# Shaping a minibinder against ATP phosphoribosyltransferase

The starting design is a 65-residue minibinder that sits across a helix and neighbouring loops of ATP phosphoribosyltransferase from Dikarya. The target sequence may be just one domain of that protein.

Target: MSPRFRLVFFVPPSAVSACKTAIFSAGAGRYPGQGNYTECCWTTPGTSQFRPGDAANPHIGKVGELETTEEVRVEALCASEDIARQAVEALKKAHPYEQPSYGVYRMENF

Starting design: GPVYKEMTEIEAESFEELVEKAAEHDVTPAVEPDPDNYSNTPFVGEDGDIYYFDSADDRWVLRIN

All structures and outcomes here are computed, so each ranking reflects a predicted interface rather than a laboratory measurement.

The binder's N-terminal loop, Pro2 to Lys5, lies along the target loop around Pro96, Tyr97 and Glu98. At a second patch, binder Tyr52, Asp54 and Arg63 meet the largely helical target stretch from Ser14 to Ser25. Every mutation is in the binder, and each round is compared with the current lead, initially the starting design.

## Beside the target helix

Round 1: what does p.Phe53Ile do?

Prediction: it ranks better and becomes the current lead. Both side chains only graze target Ser17 and Ala18, but binder Tyr4 now rests against target Ile60, and binder Tyr52 against target Ser25. The benefit may therefore be indirect.

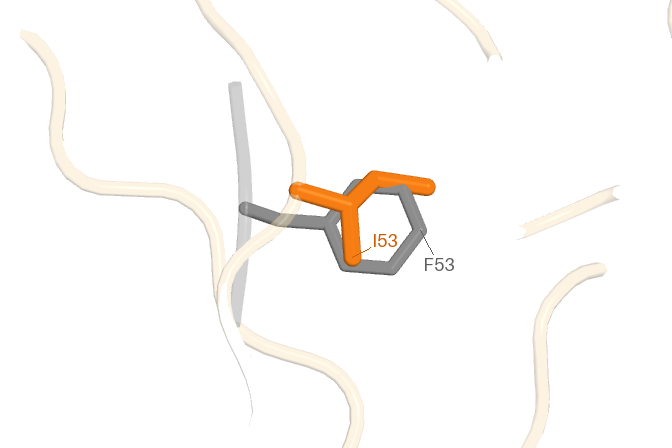
p.Phe53Ile, with the old side chain gray and the new orange; target residues, blue in close-ups, are too distant to appear here. Only one of the repeated predictions is pictured each time, with dashes for its possible hydrogen bonds; the text counts only contacts that most of the models share.

Round 2: how do p.Tyr52Ser, p.Ser55Gln and p.Arg63Leu fare together?

Prediction: they rank far worse, with no reliable placement on the target. Serine lacks the ring that covers target Ala18, Thr21, Ala22 and Ser25, while leucine cannot copy arginine's hydrogen bond to the target Ser14 backbone. Either loss could matter.

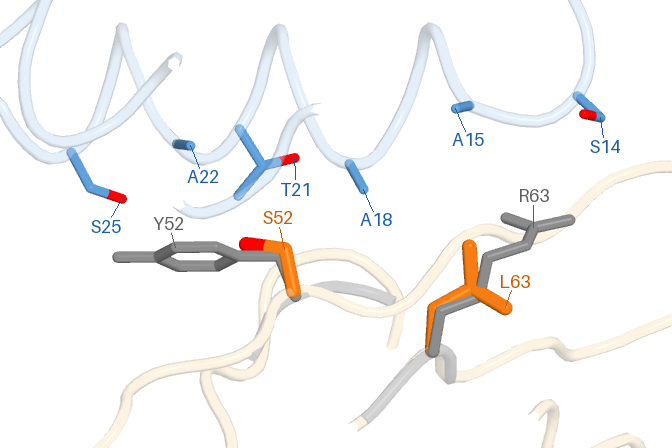
p.Tyr52Ser and p.Arg63Leu overlaid on the earlier pose, near target Ser14, Ala18, Thr21 and Ser25.

## The N-terminal loop and its partners

Round 3: what happens with p.Val3Ser?

Prediction: the design ranks worse. The backbone hydrogen bond to target Glu98 survives, but valine's packing against that residue goes. A new backbone bond between binder Gly1 and target Gln99 apparently does not compensate.

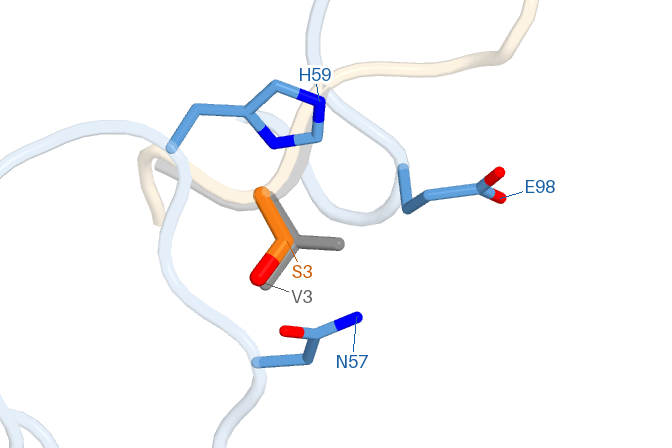
p.Val3Ser beside target Asn57, His59 and Glu98.

Round 4: what about p.Lys5Leu, p.Tyr52Leu and p.Ser55Thr?

Prediction: this trio ranks far worse, and its binding mode is uncertain. In the lead, Lys5 hydrogen-bonds to the backbone of target Lys92, Lys93 and His95, where a helix ends. Exposed carbonyls at such ends suit lysine's positive tip, which leucine lacks, though the Tyr52 ring is also gone.

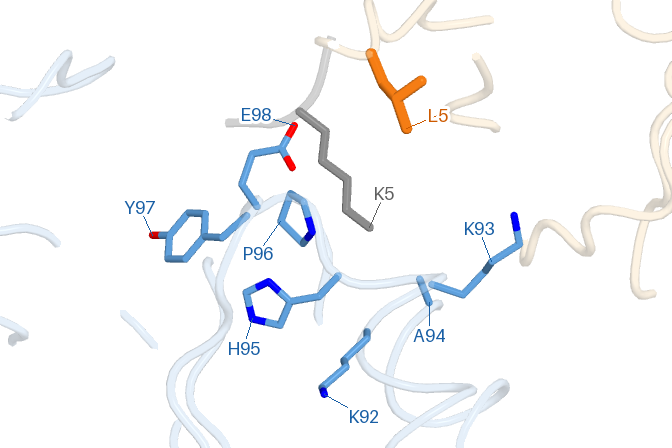
p.Lys5Leu overlaid on the earlier pose, with target Lys92 through Glu98.

Round 5: where do p.Val3Thr, p.Tyr51Phe and p.Trp60Phe land?

Prediction: they rank far worse. Like serine, threonine keeps the backbone bond to target Glu98 without the packing, and binder Gly1 bonds to target Gln99. Binder positions 51 and 60 make no lasting target contact, so any contribution from them may come through the fold.

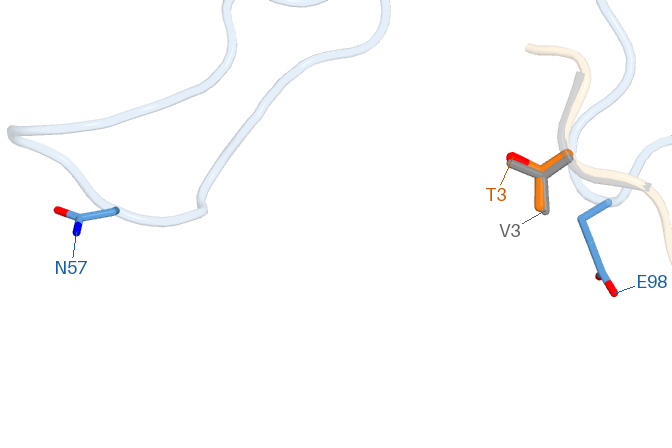
p.Val3Thr beside target Asn57 and Glu98.

Round 6: what follows from p.Val3Ile, p.Tyr4Arg and p.Tyr52Met?

Prediction: the variant ranks far worse and cannot be placed confidently. It removes an aromatic ring from each patch, including the one lying against target His59, Ile60, Pro96 and Tyr97. Flexible chains may replace those flat surfaces poorly, but no mutation is isolated.

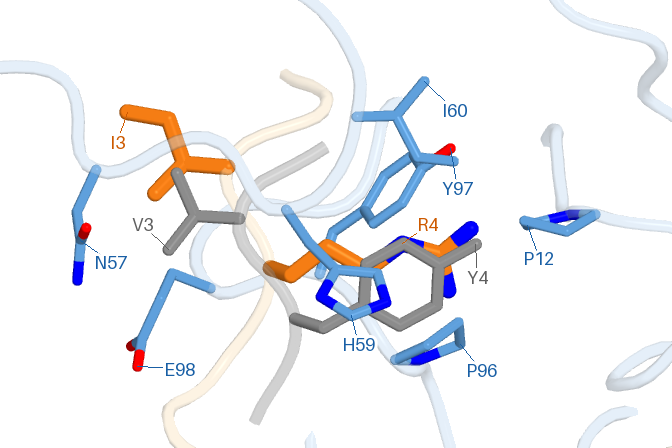
p.Tyr4Arg and p.Val3Ile near target His59, Ile60, Pro96, Tyr97 and Glu98.

Round 7: how about p.Val3Ile, p.Lys5Glu and p.Arg63Lys?

Prediction: together they rank far worse, leaving the pose unresolved. Glutamate would bring negative charge to the target carbonyls that binder Lys5 engages. That is a plausible penalty, although the other mutations may contribute.

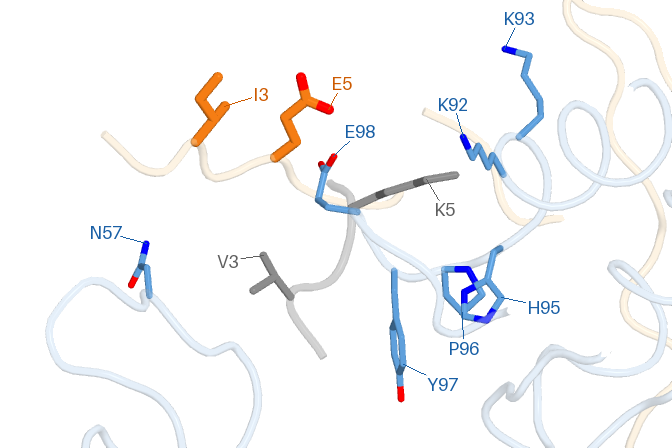
p.Lys5Glu and p.Val3Ile overlaid on the earlier pose, near target Lys92, Lys93, His95 and Glu98.

## Along the target helices and their ends

Round 8: what does p.Arg63Glu do alone?

Prediction: it ranks far worse, with no dependable pose. Arginine donates a hydrogen bond to the target Ser14 backbone. Glutamate cannot, and it also reverses the charge, so either change could be responsible.

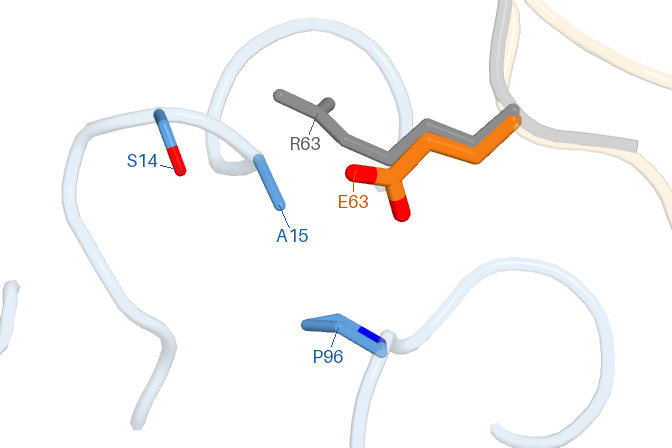
p.Arg63Glu overlaid on the earlier pose, with target Ser14, Ala15 and Pro96.

Round 9: how does p.Asp54Phe compare?

Prediction: phenylalanine ranks far worse, and no convincing complex emerges. Aspartate nestles against target Ala15 and Ala18 and hydrogen-bonds to the backbone of Ser17 and Ala18. A helix's first turn exposes NH groups, which probably favor a small acceptor over a bulky nonpolar ring.

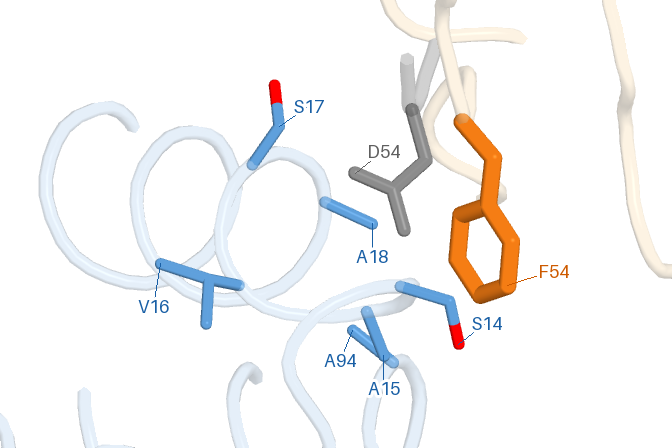
p.Asp54Phe with target Ser14 through Ala18, and Ala94.

Round 10: what comes of p.Tyr52Arg?

Prediction: the design ranks far worse, its placement uncertain. Target Ala18, Thr21, Ala22 and Ser25 form a helix face of small side chains. That surface seems to suit tyrosine's broad ring more than a flexible, charged chain.

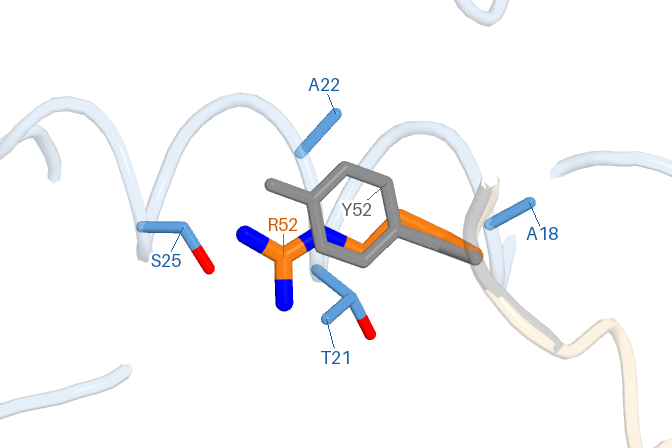
p.Tyr52Arg overlaid on the earlier pose, against target Ala18, Thr21, Ala22 and Ser25.

Round 11: what about p.Lys5Asn?

Prediction: it ranks far worse and yields no trustworthy pose. Asparagine can donate hydrogen bonds, but it is short and neutral. Lysine's length and charge probably let it lie along target Pro96, Tyr97 and Glu98 while engaging the helix end.

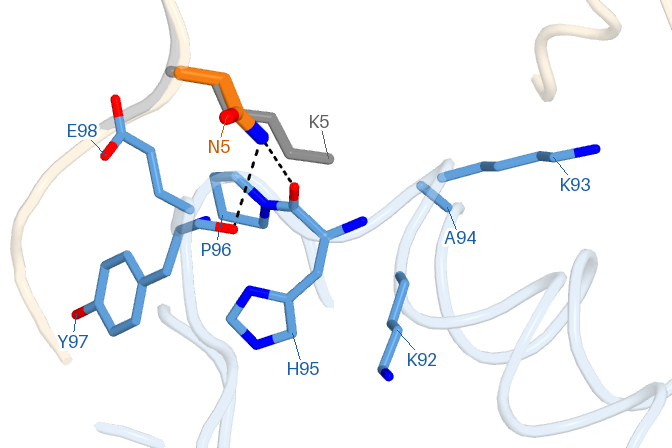
p.Lys5Asn with target Lys92 through Glu98.

Round 12: where does p.Arg63Met land?

Prediction: methionine ranks far worse. The hydrogen bond to target Ser14 disappears with no stable contact in its place, and binder Asp54 loses its bond to the target Ser17 backbone. Arginine may thus steady the surrounding patch.

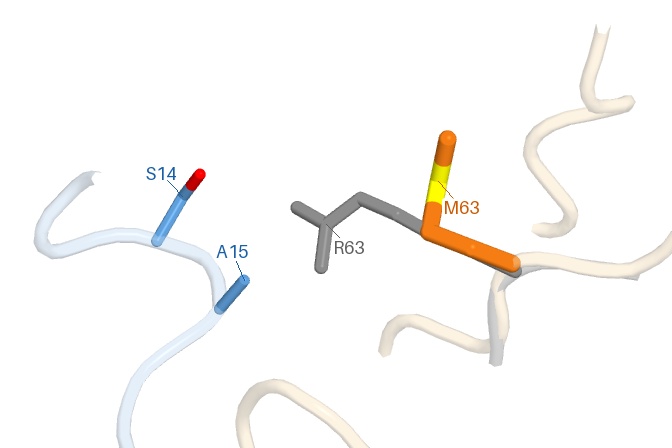
p.Arg63Met beside target Ser14 and Ala15.

Round 13: what happens with p.His25Tyr, p.Asp54Asn and p.Arg59Glu?

Prediction: the combination ranks better, and all three join Ile53 in the current lead. Asn54 keeps aspartate's contacts and adds hydrogen bonds to the backbone of target Ser14 and Val16 and the side chain of Ser17. Binder Ser55 also bonds to target Ser17 through its own backbone.

An amide both donates and accepts hydrogen bonds, which may suit this turn. Binder positions 25 and 59 have no persistent target contact before or after, but the gain cannot be assigned to Asn54 alone.

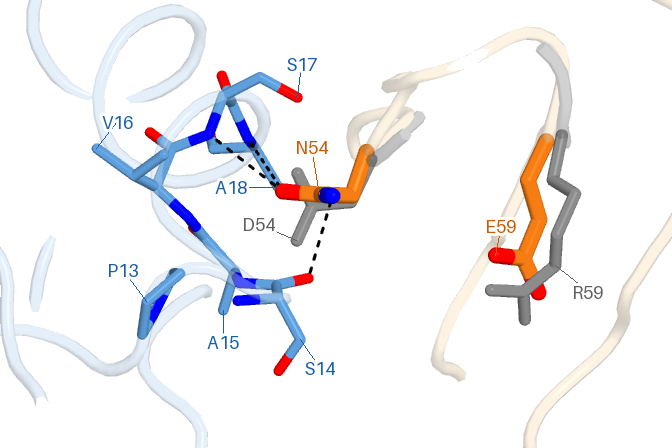
p.Asp54Asn and p.Arg59Glu with target Pro13 through Ala18.

## Across both patches

Round 14: what does p.Ile53Thr do?

Prediction: it ranks worse. Position 53 still only brushes the target, yet binder Asn54 loses its bond to target Val16, and binder Ser55 its bond to target Ser17. Binder Tyr52 and Arg63 gain hydrogen bonds to target Ser25 and Ser14, respectively. The polar replacement may subtly shift its neighbours.

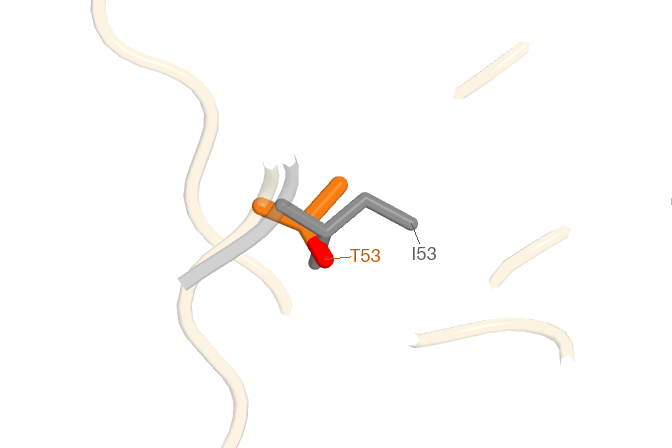
p.Ile53Thr, with no target residue near enough to draw.

Round 15: how do p.Gly1Thr, p.Ser39Asn and p.Ser55Lys fare?

Prediction: they rank far worse. Thr1 gains a backbone bond to target Gln99, Lys55 keeps the backbone's bond to target Ser17, and binder position 39 loses only a glancing contact with target Thr21. These contacts do not explain so large a drop.

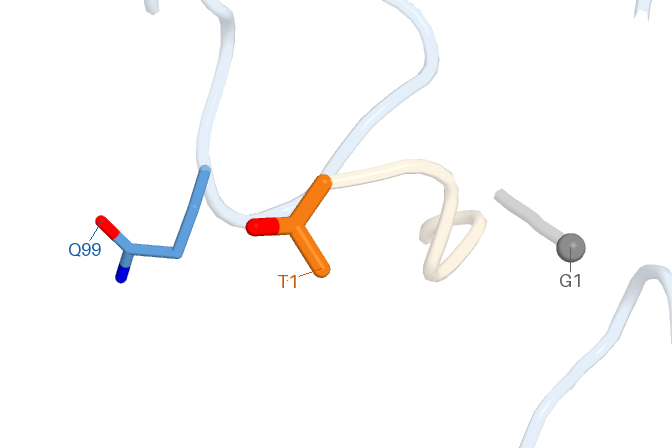
p.Gly1Thr beside target Gln99, with the old binder overlaid on the new pose.

Round 16: what follows from p.Tyr4Glu?

Prediction: glutamate ranks worse. It still meets target His59 and Tyr97 but no longer Pro96. Aromatic rings stack well against proline, so that lost contact is a likely cost.

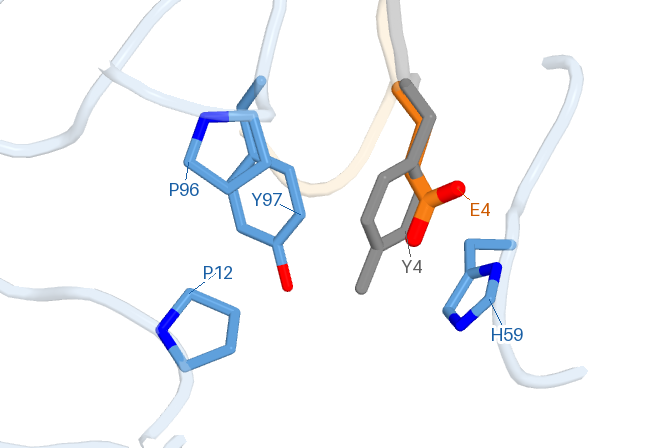
p.Tyr4Glu with target Pro12, His59, Pro96 and Tyr97.

Round 17: how about p.Lys5Ile, p.Ile53Leu and p.Arg63Gln?

Prediction: this set ranks far worse, without a credible docked arrangement. It replaces both Lys5 and Arg63, the binder's long, positive donors to the target backbone. The result fits the single mutations at those positions, while leucine's own effect remains unknown.

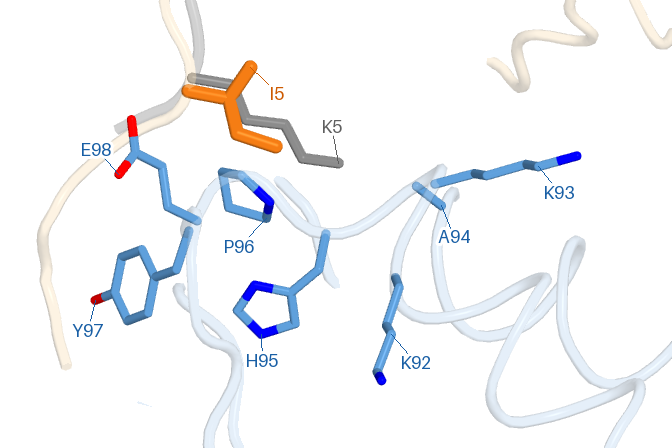
p.Lys5Ile with target Lys92 through Glu98.

Round 18: what comes of p.Tyr4Asp, p.Ile50Met and p.Tyr52Arg?

Prediction: the variant ranks far worse, and its position on the target is unclear. Both packing tyrosines go, whereas Ile50 has no regular target contact to lose. Given round 10, arginine at position 52 might suffice to cause the drop.

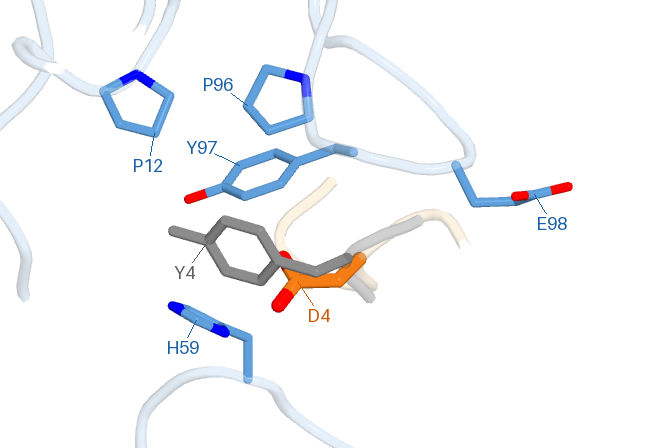
p.Tyr4Asp near target His59, Pro96, Tyr97 and Glu98.

Round 19: how does p.Pro2Ser compare?

Prediction: serine ranks worse. Both residues rest against target Phe50, so the contacts offer no clear explanation. Proline's rigid, nonpolar ring may hold the loop in shape or suit that aromatic neighbour better.

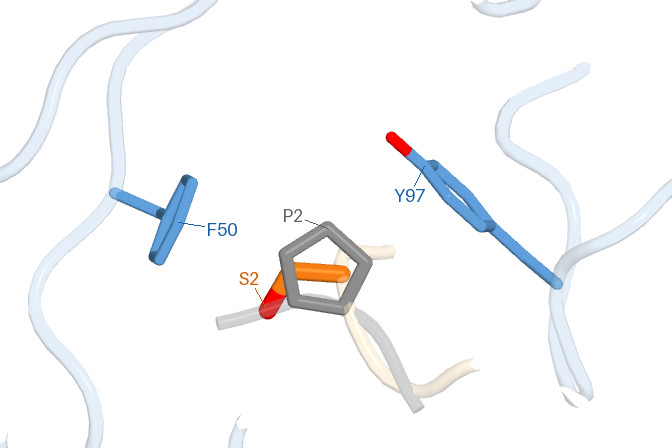
p.Pro2Ser beside target Phe50 and Tyr97.

## The whole interface

The best design comes from round 13 and carries p.His25Tyr, p.Phe53Ile, p.Asp54Asn and p.Arg59Glu. It ranks far better than the start. Its confidently predicted interface keeps both patches and includes a hydrogen bond between binder Asn40 and target Glu39.

Final design: GPVYKEMTEIEAESFEELVEKAAEYDVTPAVEPDPDNYSNTPFVGEDGDIYYINSADDEWVLRIN

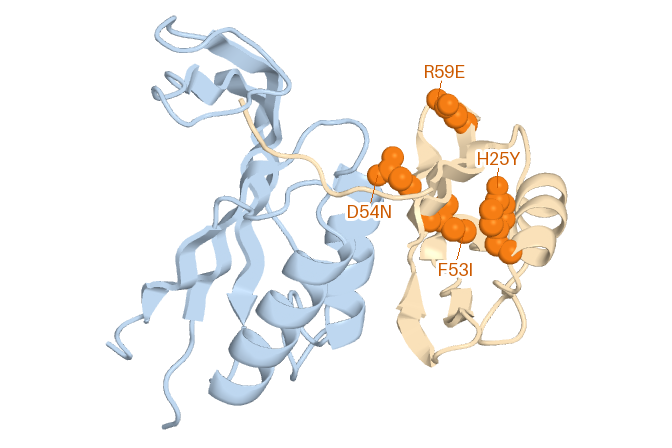
The final complex, with the target pale blue, the binder pale orange and side chains that differ from the start as orange spheres.

For this target, the predictions favor polar side chains that reach exposed backbone at helix ends. On the binder, that means long, positive Lys5 and Arg63, and a compact hydrogen-bonding residue at position 54, asparagine in the best design.

They also favor aromatic packing, with binder Tyr4 against target Pro96 and binder Tyr52 across the helix face. Nonpolar Pro2 and Val3 support the binder's N-terminal contacts, and isoleucine is preferred to phenylalanine or threonine at position 53. The changes they disfavor are shortening or neutralizing the positive donors, putting charge in place of either tyrosine, making positions 2 or 3 polar, and placing a bulky ring at position 54.